# Designing an antibody against an Azospirillum helix-turn-helix protein

How can an antibody grip a surface that mixes opposite charges with aromatic rings and exposed backbone? This site, on a helix-turn-helix domain-containing protein from Azospirillum, offers all of these across its helices, strands and loops.

Target sequence: MGDSANGRGGKPHGEALADDMLEGAEQIGAFMGLKPRQVYHLQDKLPVFQIGAKLFARKSTIVRWIAEQEGRAAQ

Starting antibody Fv: VH: QVQLVQSGAEMKKPGASVKVSCKASGYTFTDYRMHWVRQAPGQGLEWMGWISPYNGNTNYAQKFQDWVTMTRDTSINTAYMELRLRSDDTAVYYCARLTPPDPDDDDEDWGQGTLVTVSS VL: DIQMTQSPSFLSASVGDRVTITCRASQGIEKDLAWYQQKPGKAPKLLIYAASKLARGVPSRFGGSGSGTEFTLTISSLQPEDFATYYCQQLHDYPLTFGPGTKVEIK

In silico complex, binder last:
Amino acid sequence: MGDSANGRGGKPHGEALADDMLEGAEQIGAFMGLKPRQVYHLQDKLPVFQIGAKLFARKSTIVRWIAEQEGRAAQ
Amino acid sequence: QVQLVQSGAEMKKPGASVKVSCKASGYTFTDYRMHWVRQAPGQGLEWMGWISPYNGNTNYAQKFQDWVTMTRDTSINTAYMELRLRSDDTAVYYCARLTPPDPDDDDEDWGQGTLVTVSS
Amino acid sequence: DIQMTQSPSFLSASVGDRVTITCRASQGIEKDLAWYQQKPGKAPKLLIYAASKLARGVPSRFGGSGSGTEFTLTISSLQPEDFATYYCQQLHDYPLTFGPGTKVEIK
């Protein structure tokens, strides 16, 4: 499934980042199928970042990262 | 069972350094950041910083930035906190896994504490 | 740095009493607050995380509330084993500062 390079949008104005951003281990875990403790457990290995002490991740970054892991396994 | 077992008490003079160890068992050592927290006698808790055993990255409270060095040895699942001591550094030093708790997951885990006494 | 304060610094209460301890942050920290219990000679024990959620194994007589800059820890019916010092800690921004503590004595 290819992504459009232009990020073709049907998304409403002002809502695209909020729809793509996950805040905290609970949201990140729910998106990835992990428990919150597993997200913290793996935070130094996952494509997550911190603002202050709180964890954040973008859904799009996680999806891209997973695809890269799958590609490496196929090699 | 998670356990964090710390090295024994130390007596030091100002200007010396102390290196406190924290040996982890019962979990994958590289998966959790290790925090260090101290408590002077009769006083409250003071966060000093953390180290990632995975990659060695650290985050120190600014107060300790030029005084503390946190390291780890993944071959023996041990974290270290080394501090260049001043006369007001007498305290119990704790290592801890300060993970956000979840009703379905284990609680936070703390070492038993290491008393470092600084006297002239 | 985010400064944390607690009140009272010290209280004395009887078994069965309702005890309320407050914690204040110098700036908004949302619900990024934990409460700890510490007994003499022992490491702190986590009681409450995310301002209001009970840690595993913590008795239901403990409760937490608040958001932003003001938070409370309540013990609904004080027990003899609740003699301890209680600390809040903010987990919003580094350094992860603790409050100065509230010592609870049982009469």
């Amino acid at each position: 499934m290819g992504d459009s390079a232009n990020g073709r949008g049907g998304k409403p104005h002002g809502e695209a980042l909020a729809d793509d951003m996950l805040e905290g281990a609970e949201q990140i875990g729910a998106f990835m199928g992990l428990k919150p403790r597993q997200v913290y457990h793996l935070q130094d290995k996952l494509p997550v970042f911190q603002i202050g002490a709180k964890l954040f991740a973008r859904k799009s970054t996680i999806v891209r990262w997973i695809a890269e892991q799958e590609g490496r396994a196929a090699q | 069972q998670v356990q964090l077992v710390q090295s024994g008490a130390e007596m030091k003079k100002p200007g010396a350094s102390v290196k406190v160890s924290c040996k982890a068992s019962g979990y994958t050592f590289t998966d959790y950041r290790m925090h260090w927290v101290r408590q002077a006698p009769g006083q409250g808790l003071e966060w000093m910083g953390w180290i990632s055993p995975y990659n060695g990255n650290t985050n120190y409270a600014q107060k300790f930035q030029d005084w503390v060095t946190m390291t780890r040895d993944t071959s023996i699942n041990t974290a270290y906190m080394e501090l260049r001591l001043r006369s007001d550094d007498t305290a119990v030093y704790y290592c801890a896994r300060l993970t956000p708790p979840d009703p379905d997951d284990d609680d936070e885990d703390w070492g038993q504490g290491t008393l470092v006494t600084v006297s002239s | 740095d985010i400064q944390m304060t607690q009140s009272p610094s010290f209280l004395s209460a009887s078994v069965g009493d309702r005890v309320t301890i407050t914690c204040r942050a110098s700036q908004g920290i949302e619900k990024d607050l934990a409460w700890y219990q510490q007994k003499p000679g022992k490491a702190p024990k986590l009681l409450i995380y995310a301002a209001s959620k009970l840690a595993r194994g913590v008795p239901s007589r403990f409760g937490g509330s608040g958001s932003g800059t003001e938070f409370t820890l309540t013990i609904s019916s004080l027990q003899p084993e609740d003699f301890a010092t209680y600390y809040c800690q903010q987990l919003h921004d580094y350094p992860l500062t603790f409050g100065p503590g509230t010592k609870v004595e049982i009469k």

Residues marked HC or LC belong to the antibody's heavy or light chain, and unmarked ones to the target. Numbering runs sequentially along each chain. All structures and binding outcomes here are computed, not measured. Each variant is built on the running best and compared with it.

## HC P103A and LC D32Y

HC Pro103 in CDR-H3 has no stable contact, while LC Asp32 in CDR-L1 forms a salt bridge with target Lys54. What do alanine and tyrosine do here?

Result: The variant ranks better, and both replacements are kept. LC Tyr32 lies against Lys54, and HC Ala103 grazes Pro36 and Tyr40. HC Asp102 loses its closeness to the like-charged Glu26 and hydrogen-bonds to Tyr40 and the Ala25 backbone. Removing proline may let the loop settle, but neither replacement is tested alone.

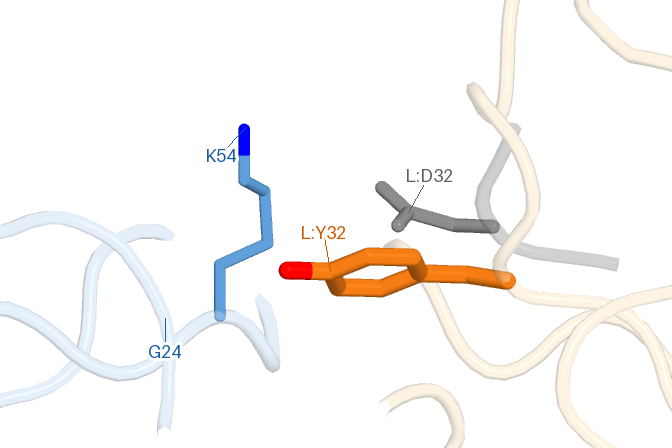
LC D32Y near target Gly24 and Lys54, with the old side chain gray, the new one orange and the target blue. Dashes in these pictures mark polar contacts in a single prediction; the text goes by what most predictions agree on, which may be fewer bonds.

## LC H92F

LC His92 in CDR-L3 makes a backbone-to-backbone hydrogen bond with target Ala53. Does phenylalanine change anything?

Result: The replacement is predicted to strengthen binding and is kept. The backbone bond persists, and LC Asp93 now rests against Gly52. A less polar side chain may seat this loop more snugly.

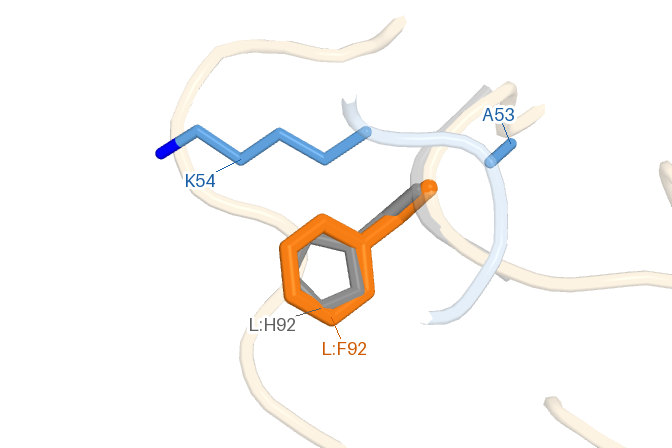
LC H92F beside target Ala53 and Lys54.

## HC T99V

HC Thr99 in CDR-H3 has no lasting contact with the target. What if a methyl group replaces its hydroxyl?

Result: This ranks worse and is dropped. Valine makes no stable contact either, so the interface offers no explanation.

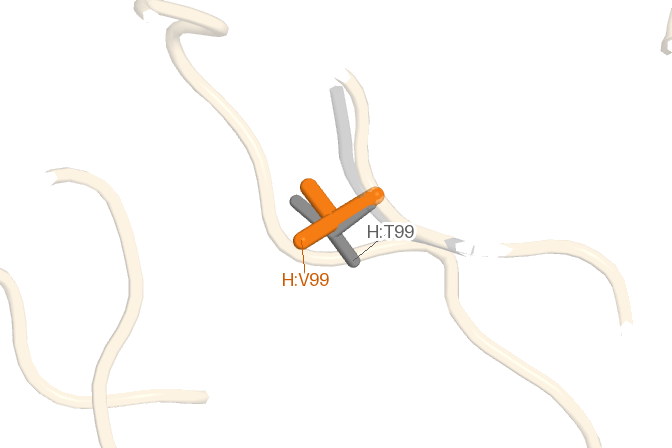
HC T99V, with no target residue close enough to draw.

## LC Y94T

LC Tyr94 in CDR-L3 hydrogen-bonds to target Gln50 and covers Gly52 and Ala53. How does threonine, another hydroxyl bearer, compare?

Result: It is predicted to be strongly deleterious and is discarded. The complex cannot be modelled reliably. Threonine is probably too short to cover the loop and reach Gln50.

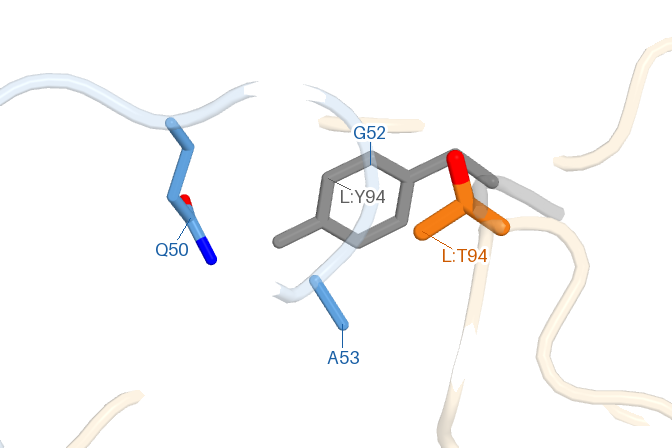
LC Y94T with target Gln50, Gly52 and Ala53.

## HC D31E and HC D106N

HC Asp31 in CDR-H1 pairs with target Lys45, and HC Asp106 in CDR-H3 has no stable partner. What follows from lengthening the first and neutralizing the second?

Result: The pair is expected to help and joins the running best. HC Glu31 only brushes Tyr40 and His41 in this model, HC Asn106 stays unengaged, and HC Pro101 leaves Tyr40. These contacts do not account for the gain, and neither replacement can be singled out.

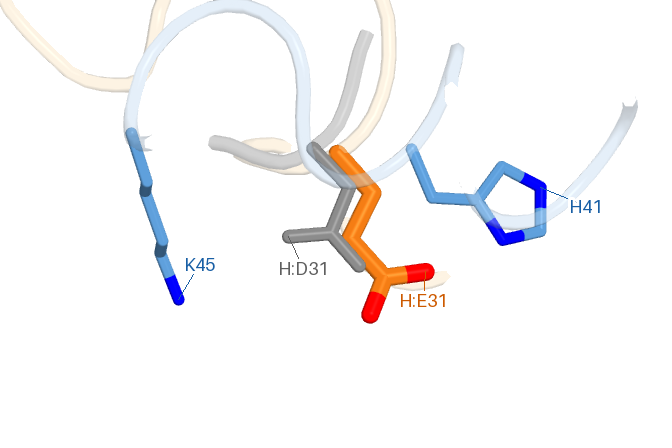
HC D31E near target His41 and Lys45.

## HC T99V

HC Thr99 still lacks a target partner. How does valine fare in the updated CDR-H3?

Result: It ranks far worse and is set aside. Valine again gains no contact, so any effect is presumably indirect, perhaps through loop shape.

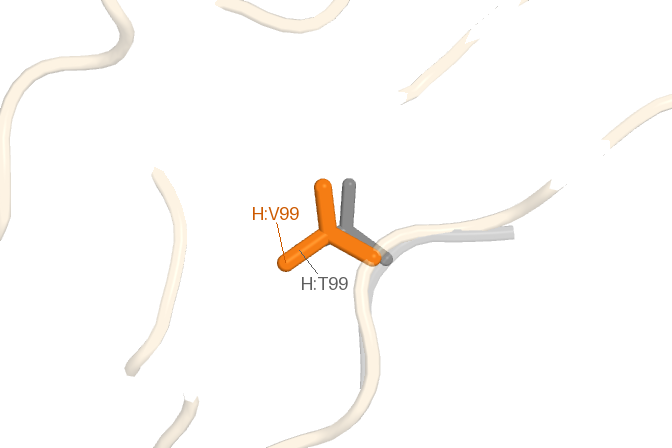
HC T99V, with no target residue within drawing range.

## HC R33S

HC Arg33 in CDR-H1 hydrogen-bonds to target Gln43 and Gln50 and forms a salt bridge with Asp44. What happens with serine?

Result: Binding is predicted to weaken sharply, so arginine stays. No trustworthy binding arrangement emerges. Serine likely lacks the reach and charge to tie these residues together.

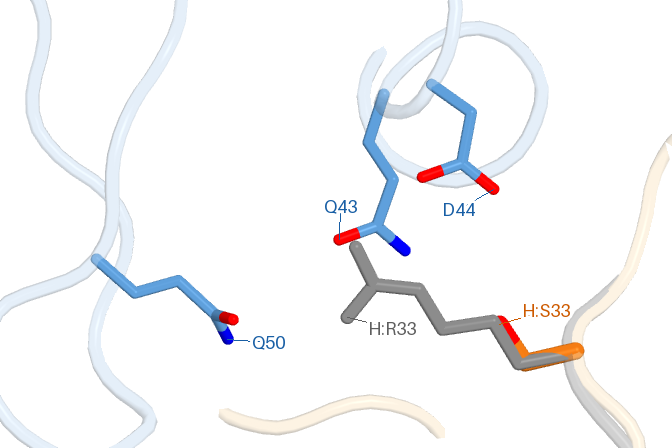
HC R33S, with the variant laid onto the earlier design's pose, near target Gln43, Asp44 and Gln50.

## HC D104E

HC Asp104 in CDR-H3 sits against target Pro36 and hydrogen-bonds to the Arg37 backbone. What does a longer acid do?

Result: The variant ranks far worse and is dropped. Glutamate merely skims Lys35 and Pro36, and the backbone bond disappears. HC Asp107 also leaves Arg37, although HC Pro101 regains Tyr40. Aspartate's shorter reach seems to suit the start of this helix.

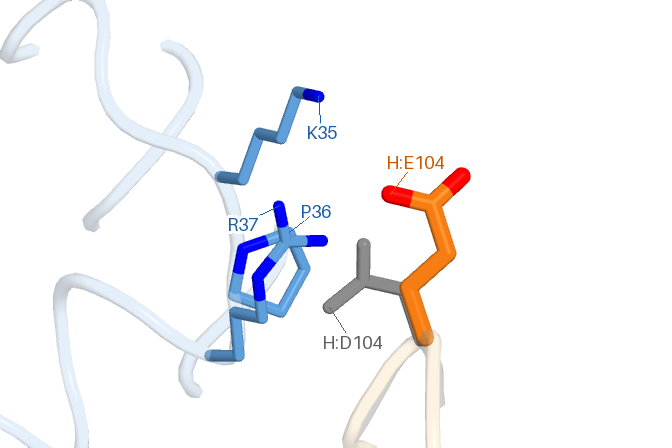
HC D104E with target Lys35, Pro36 and Arg37.

## HC N55D and HC P100S

HC Asn55 in CDR-H2 lightly touches target Asp44, and HC Pro100 in CDR-H3 leans on Tyr40. How do aspartate and serine compare?

Result: Together they are expected to hurt considerably, and neither is kept. HC Ser100 still meets Tyr40, but HC Asp55 loses touch with Asp44, possibly through charge repulsion. HC Asp102 releases Tyr40, and HC Tyr32 loses its hydrogen bond to His41. New contacts, including a salt bridge from HC Glu31 to Lys45, apparently do not compensate.

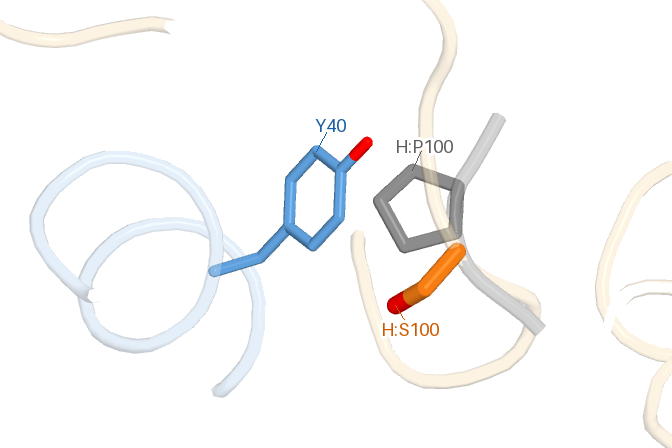
HC P100S beside target Tyr40.

## LC F92Y

LC Phe92 bonds to target Ala53 through its backbone. Does adding a hydroxyl to the ring matter?

Result: The change is predicted to be neutral, and phenylalanine stays. The backbone bond remains, and the hydroxyl finds no partner on the target.

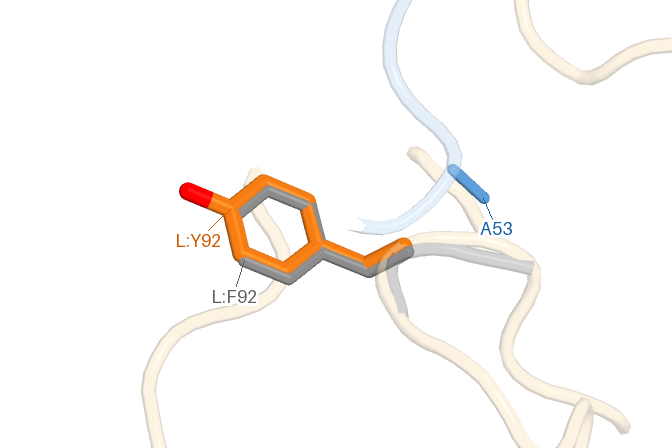
LC F92Y beside target Ala53.

## HC Y32G

HC Tyr32 in CDR-H1 rests against target His41 and hydrogen-bonds to it. What does removing the side chain do?

Result: This variant ranks better and becomes the running best. HC Gly32 bonds backbone to backbone with His41, which also gains a hydrogen bond from HC Asp107. Losing the ring may make room for a closer approach.

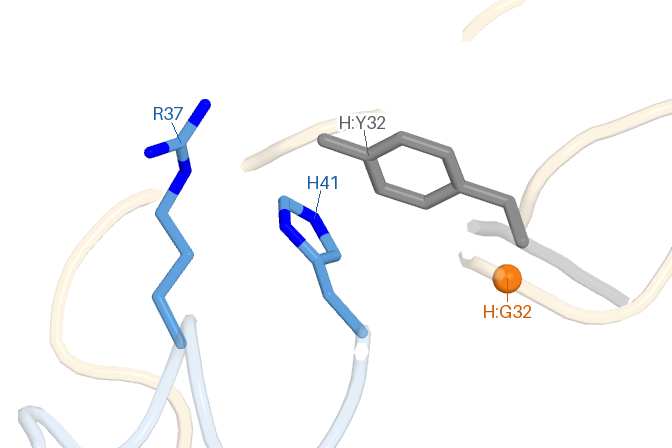
HC Y32G near target Arg37 and His41.

## LC F92M

LC Phe92 now touches target Lys54 as well as bonding to Ala53. How does flexible methionine perform?

Result: The ranking hardly moves, and the running best stands. The Ala53 bond survives while the Lys54 contact goes, suggesting that a ring is not essential here.

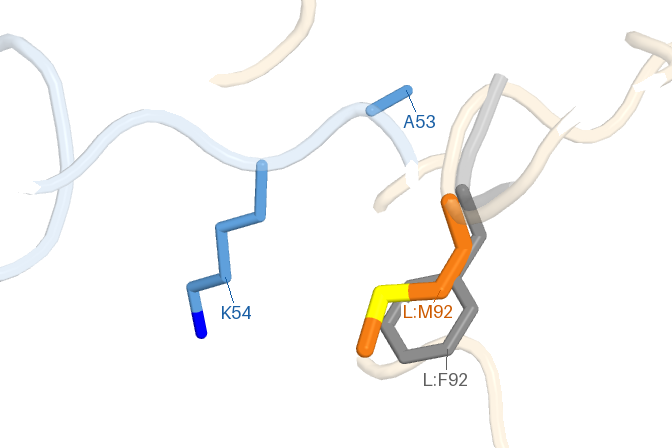
LC F92M with target Ala53 and Lys54.

## HC T99V and HC E108G

Neither HC Thr99 nor HC Glu108 in CDR-H3 steadily touches the target. What happens with valine and glycine together?

Result: The pair is predicted to be neutral and is not adopted. Both positions remain unengaged. HC Asp105 reaches Arg37, while HC Asp102 and HC Asp104 lose their bonds to the target backbone. Valine's earlier cost may depend on its surroundings, since both HC Y32G and HC E108G are now present.

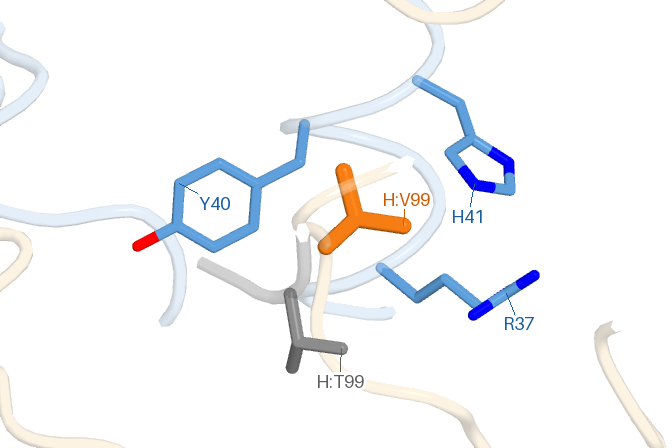
HC T99V with target Arg37, Tyr40 and His41.

## HC P101T and HC E108G

HC Pro101, like HC Glu108, currently has no stable target contact. What if these CDR-H3 residues become threonine and glycine, respectively?

Result: The variant ranks about the same, and neither replacement is carried forward. The new residues find no partners. HC Arg97 comes near the like-charged Arg37, with no evident net cost.

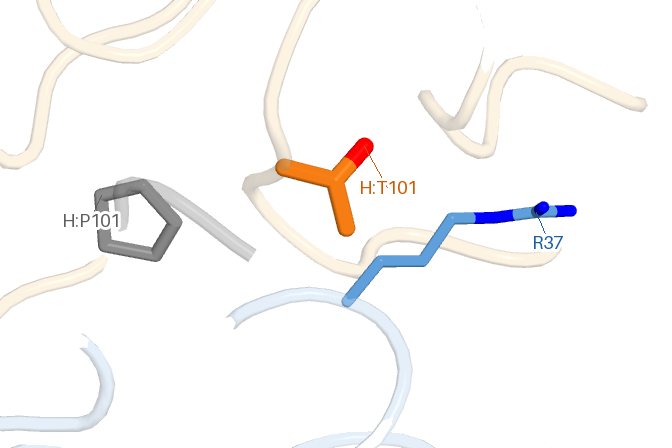
HC P101T near target Arg37, with the old binder laid onto the new pose.

## HC D102Q and LC F92G

HC Asp102 nestles against target Ala25 and Tyr40, hydrogen-bonding to both, while LC Phe92 meets Ala53 and Lys54. What do glutamine and glycine bring?

Result: They are predicted to weaken binding and are dropped. HC Gln102 bonds to the Ala25 and Glu26 backbone but loses Tyr40. LC Gly92 keeps the Ala53 bond but loses Lys54, and LC Asp93 leaves Gly52. Either replacement could be responsible, despite added contacts from HC Pro101 and HC Asp104.

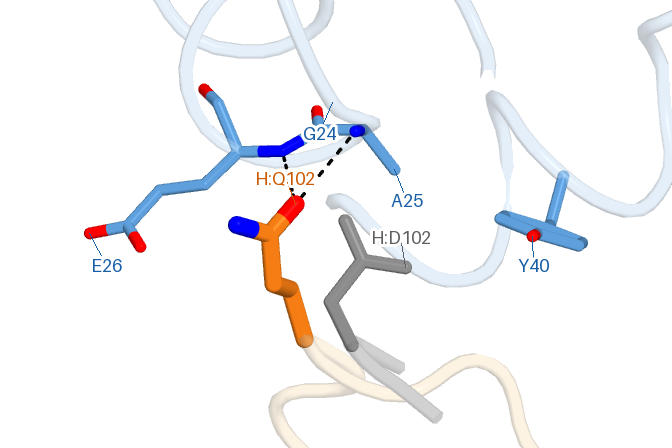
HC D102Q with target Gly24, Ala25, Glu26 and Tyr40.

## HC P100S

HC Pro100 lies against target Tyr40. What does serine do by itself?

Result: Predicted binding is essentially unchanged, and proline stays. Serine keeps the Tyr40 contact. HC Asp102 again releases Tyr40, but gains such as a hydrogen bond from HC Thr30 to Lys45 may offset this. The finding casts suspicion on HC N55D in the earlier pair, though the background has since changed.

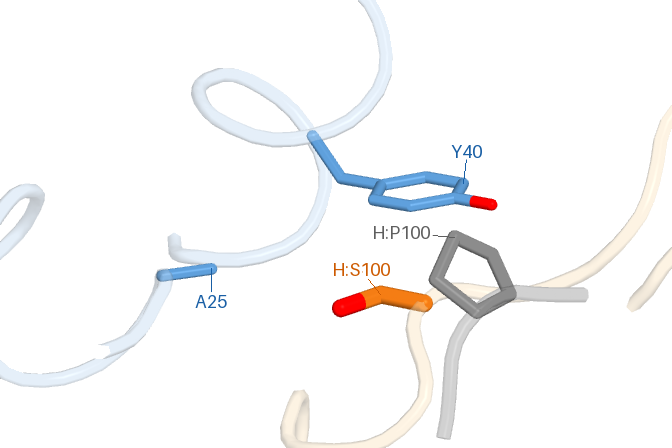
HC P100S near target Ala25 and Tyr40.

## LC Y94L

LC Tyr94 hydrogen-bonds to target Gln50 and lies across it, Gly52 and Ala53. How does nonpolar leucine compare?

Result: It ranks worse, so tyrosine is retained. Leucine holds no lasting contact. Together with the threonine variant, this suggests a need for both a broad ring and a far-reaching hydroxyl.

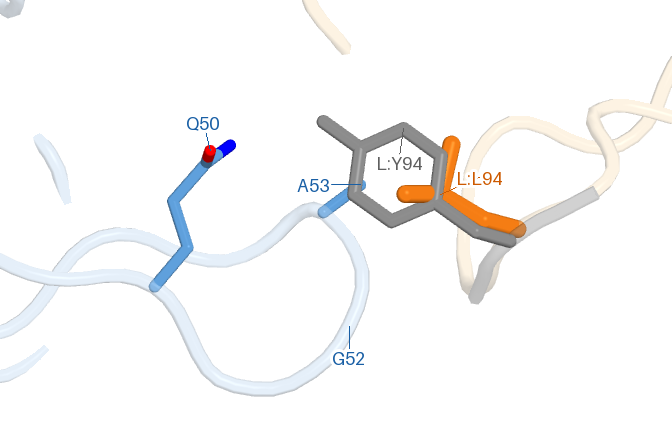
LC Y94L with target Gln50, Gly52 and Ala53.

## The overall best design

The best design carries HC D31E, Y32G, P103A and D106N, with LC D32Y and H92F. It ranks far better than the start, and its predicted interface is moderately confident.

Final sequence: VH: QVQLVQSGAEMKKPGASVKVSCKASGYTFTEGRMHWVRQAPGQGLEWMGWISPYNGNTNYAQKFQDWVTMTRDTSINTAYMELRLRSDDTAVYYCARLTPPDADDNDEDWGQGTLVTVSS VL: DIQMTQSPSFLSASVGDRVTITCRASQGIEKYLAWYQQKPGKAPKLLIYAASKLARGVPSRFGGSGSGTEFTLTISSLQPEDFATYYCQQLFDYPLTFGPGTKVEIK

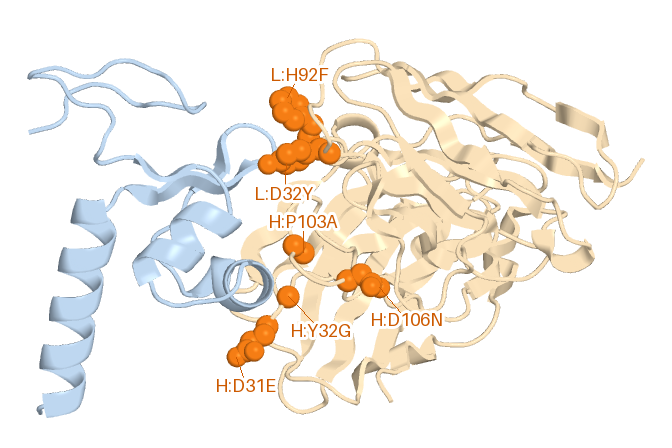
The whole final complex, with the target pale blue, the binder pale orange and side chains that differ from the start as orange spheres.

## What this target wants

The predictions favor a long, positive side chain at HC Arg33, joining target Gln43, Asp44 and Gln50, and a hydroxyl-bearing ring at LC Tyr94, spanning Gln50, Gly52 and Ala53. In CDR-H3 they favor short acids: HC Asp104 at the Arg37 backbone and, less certainly, HC Asp102 at Ala25 and Tyr40.

Target His41 appears to prefer access to the backbone of HC Gly32 over a bulky ring. Beside Ala53, LC position 92 suits a sizeable, largely nonpolar residue. In the final model, HC Glu31, HC Asp107 and LC Glu30 pair with Lys45, Arg37 and Lys54, respectively, while LC Tyr32 also flanks Lys54.

The predictions argue against shrinking HC Arg33, stripping the ring from LC Tyr94 or lengthening HC Asp104. Valine at HC position 99 is risky despite making no contact, and an added acid near target Asp44 deserves caution.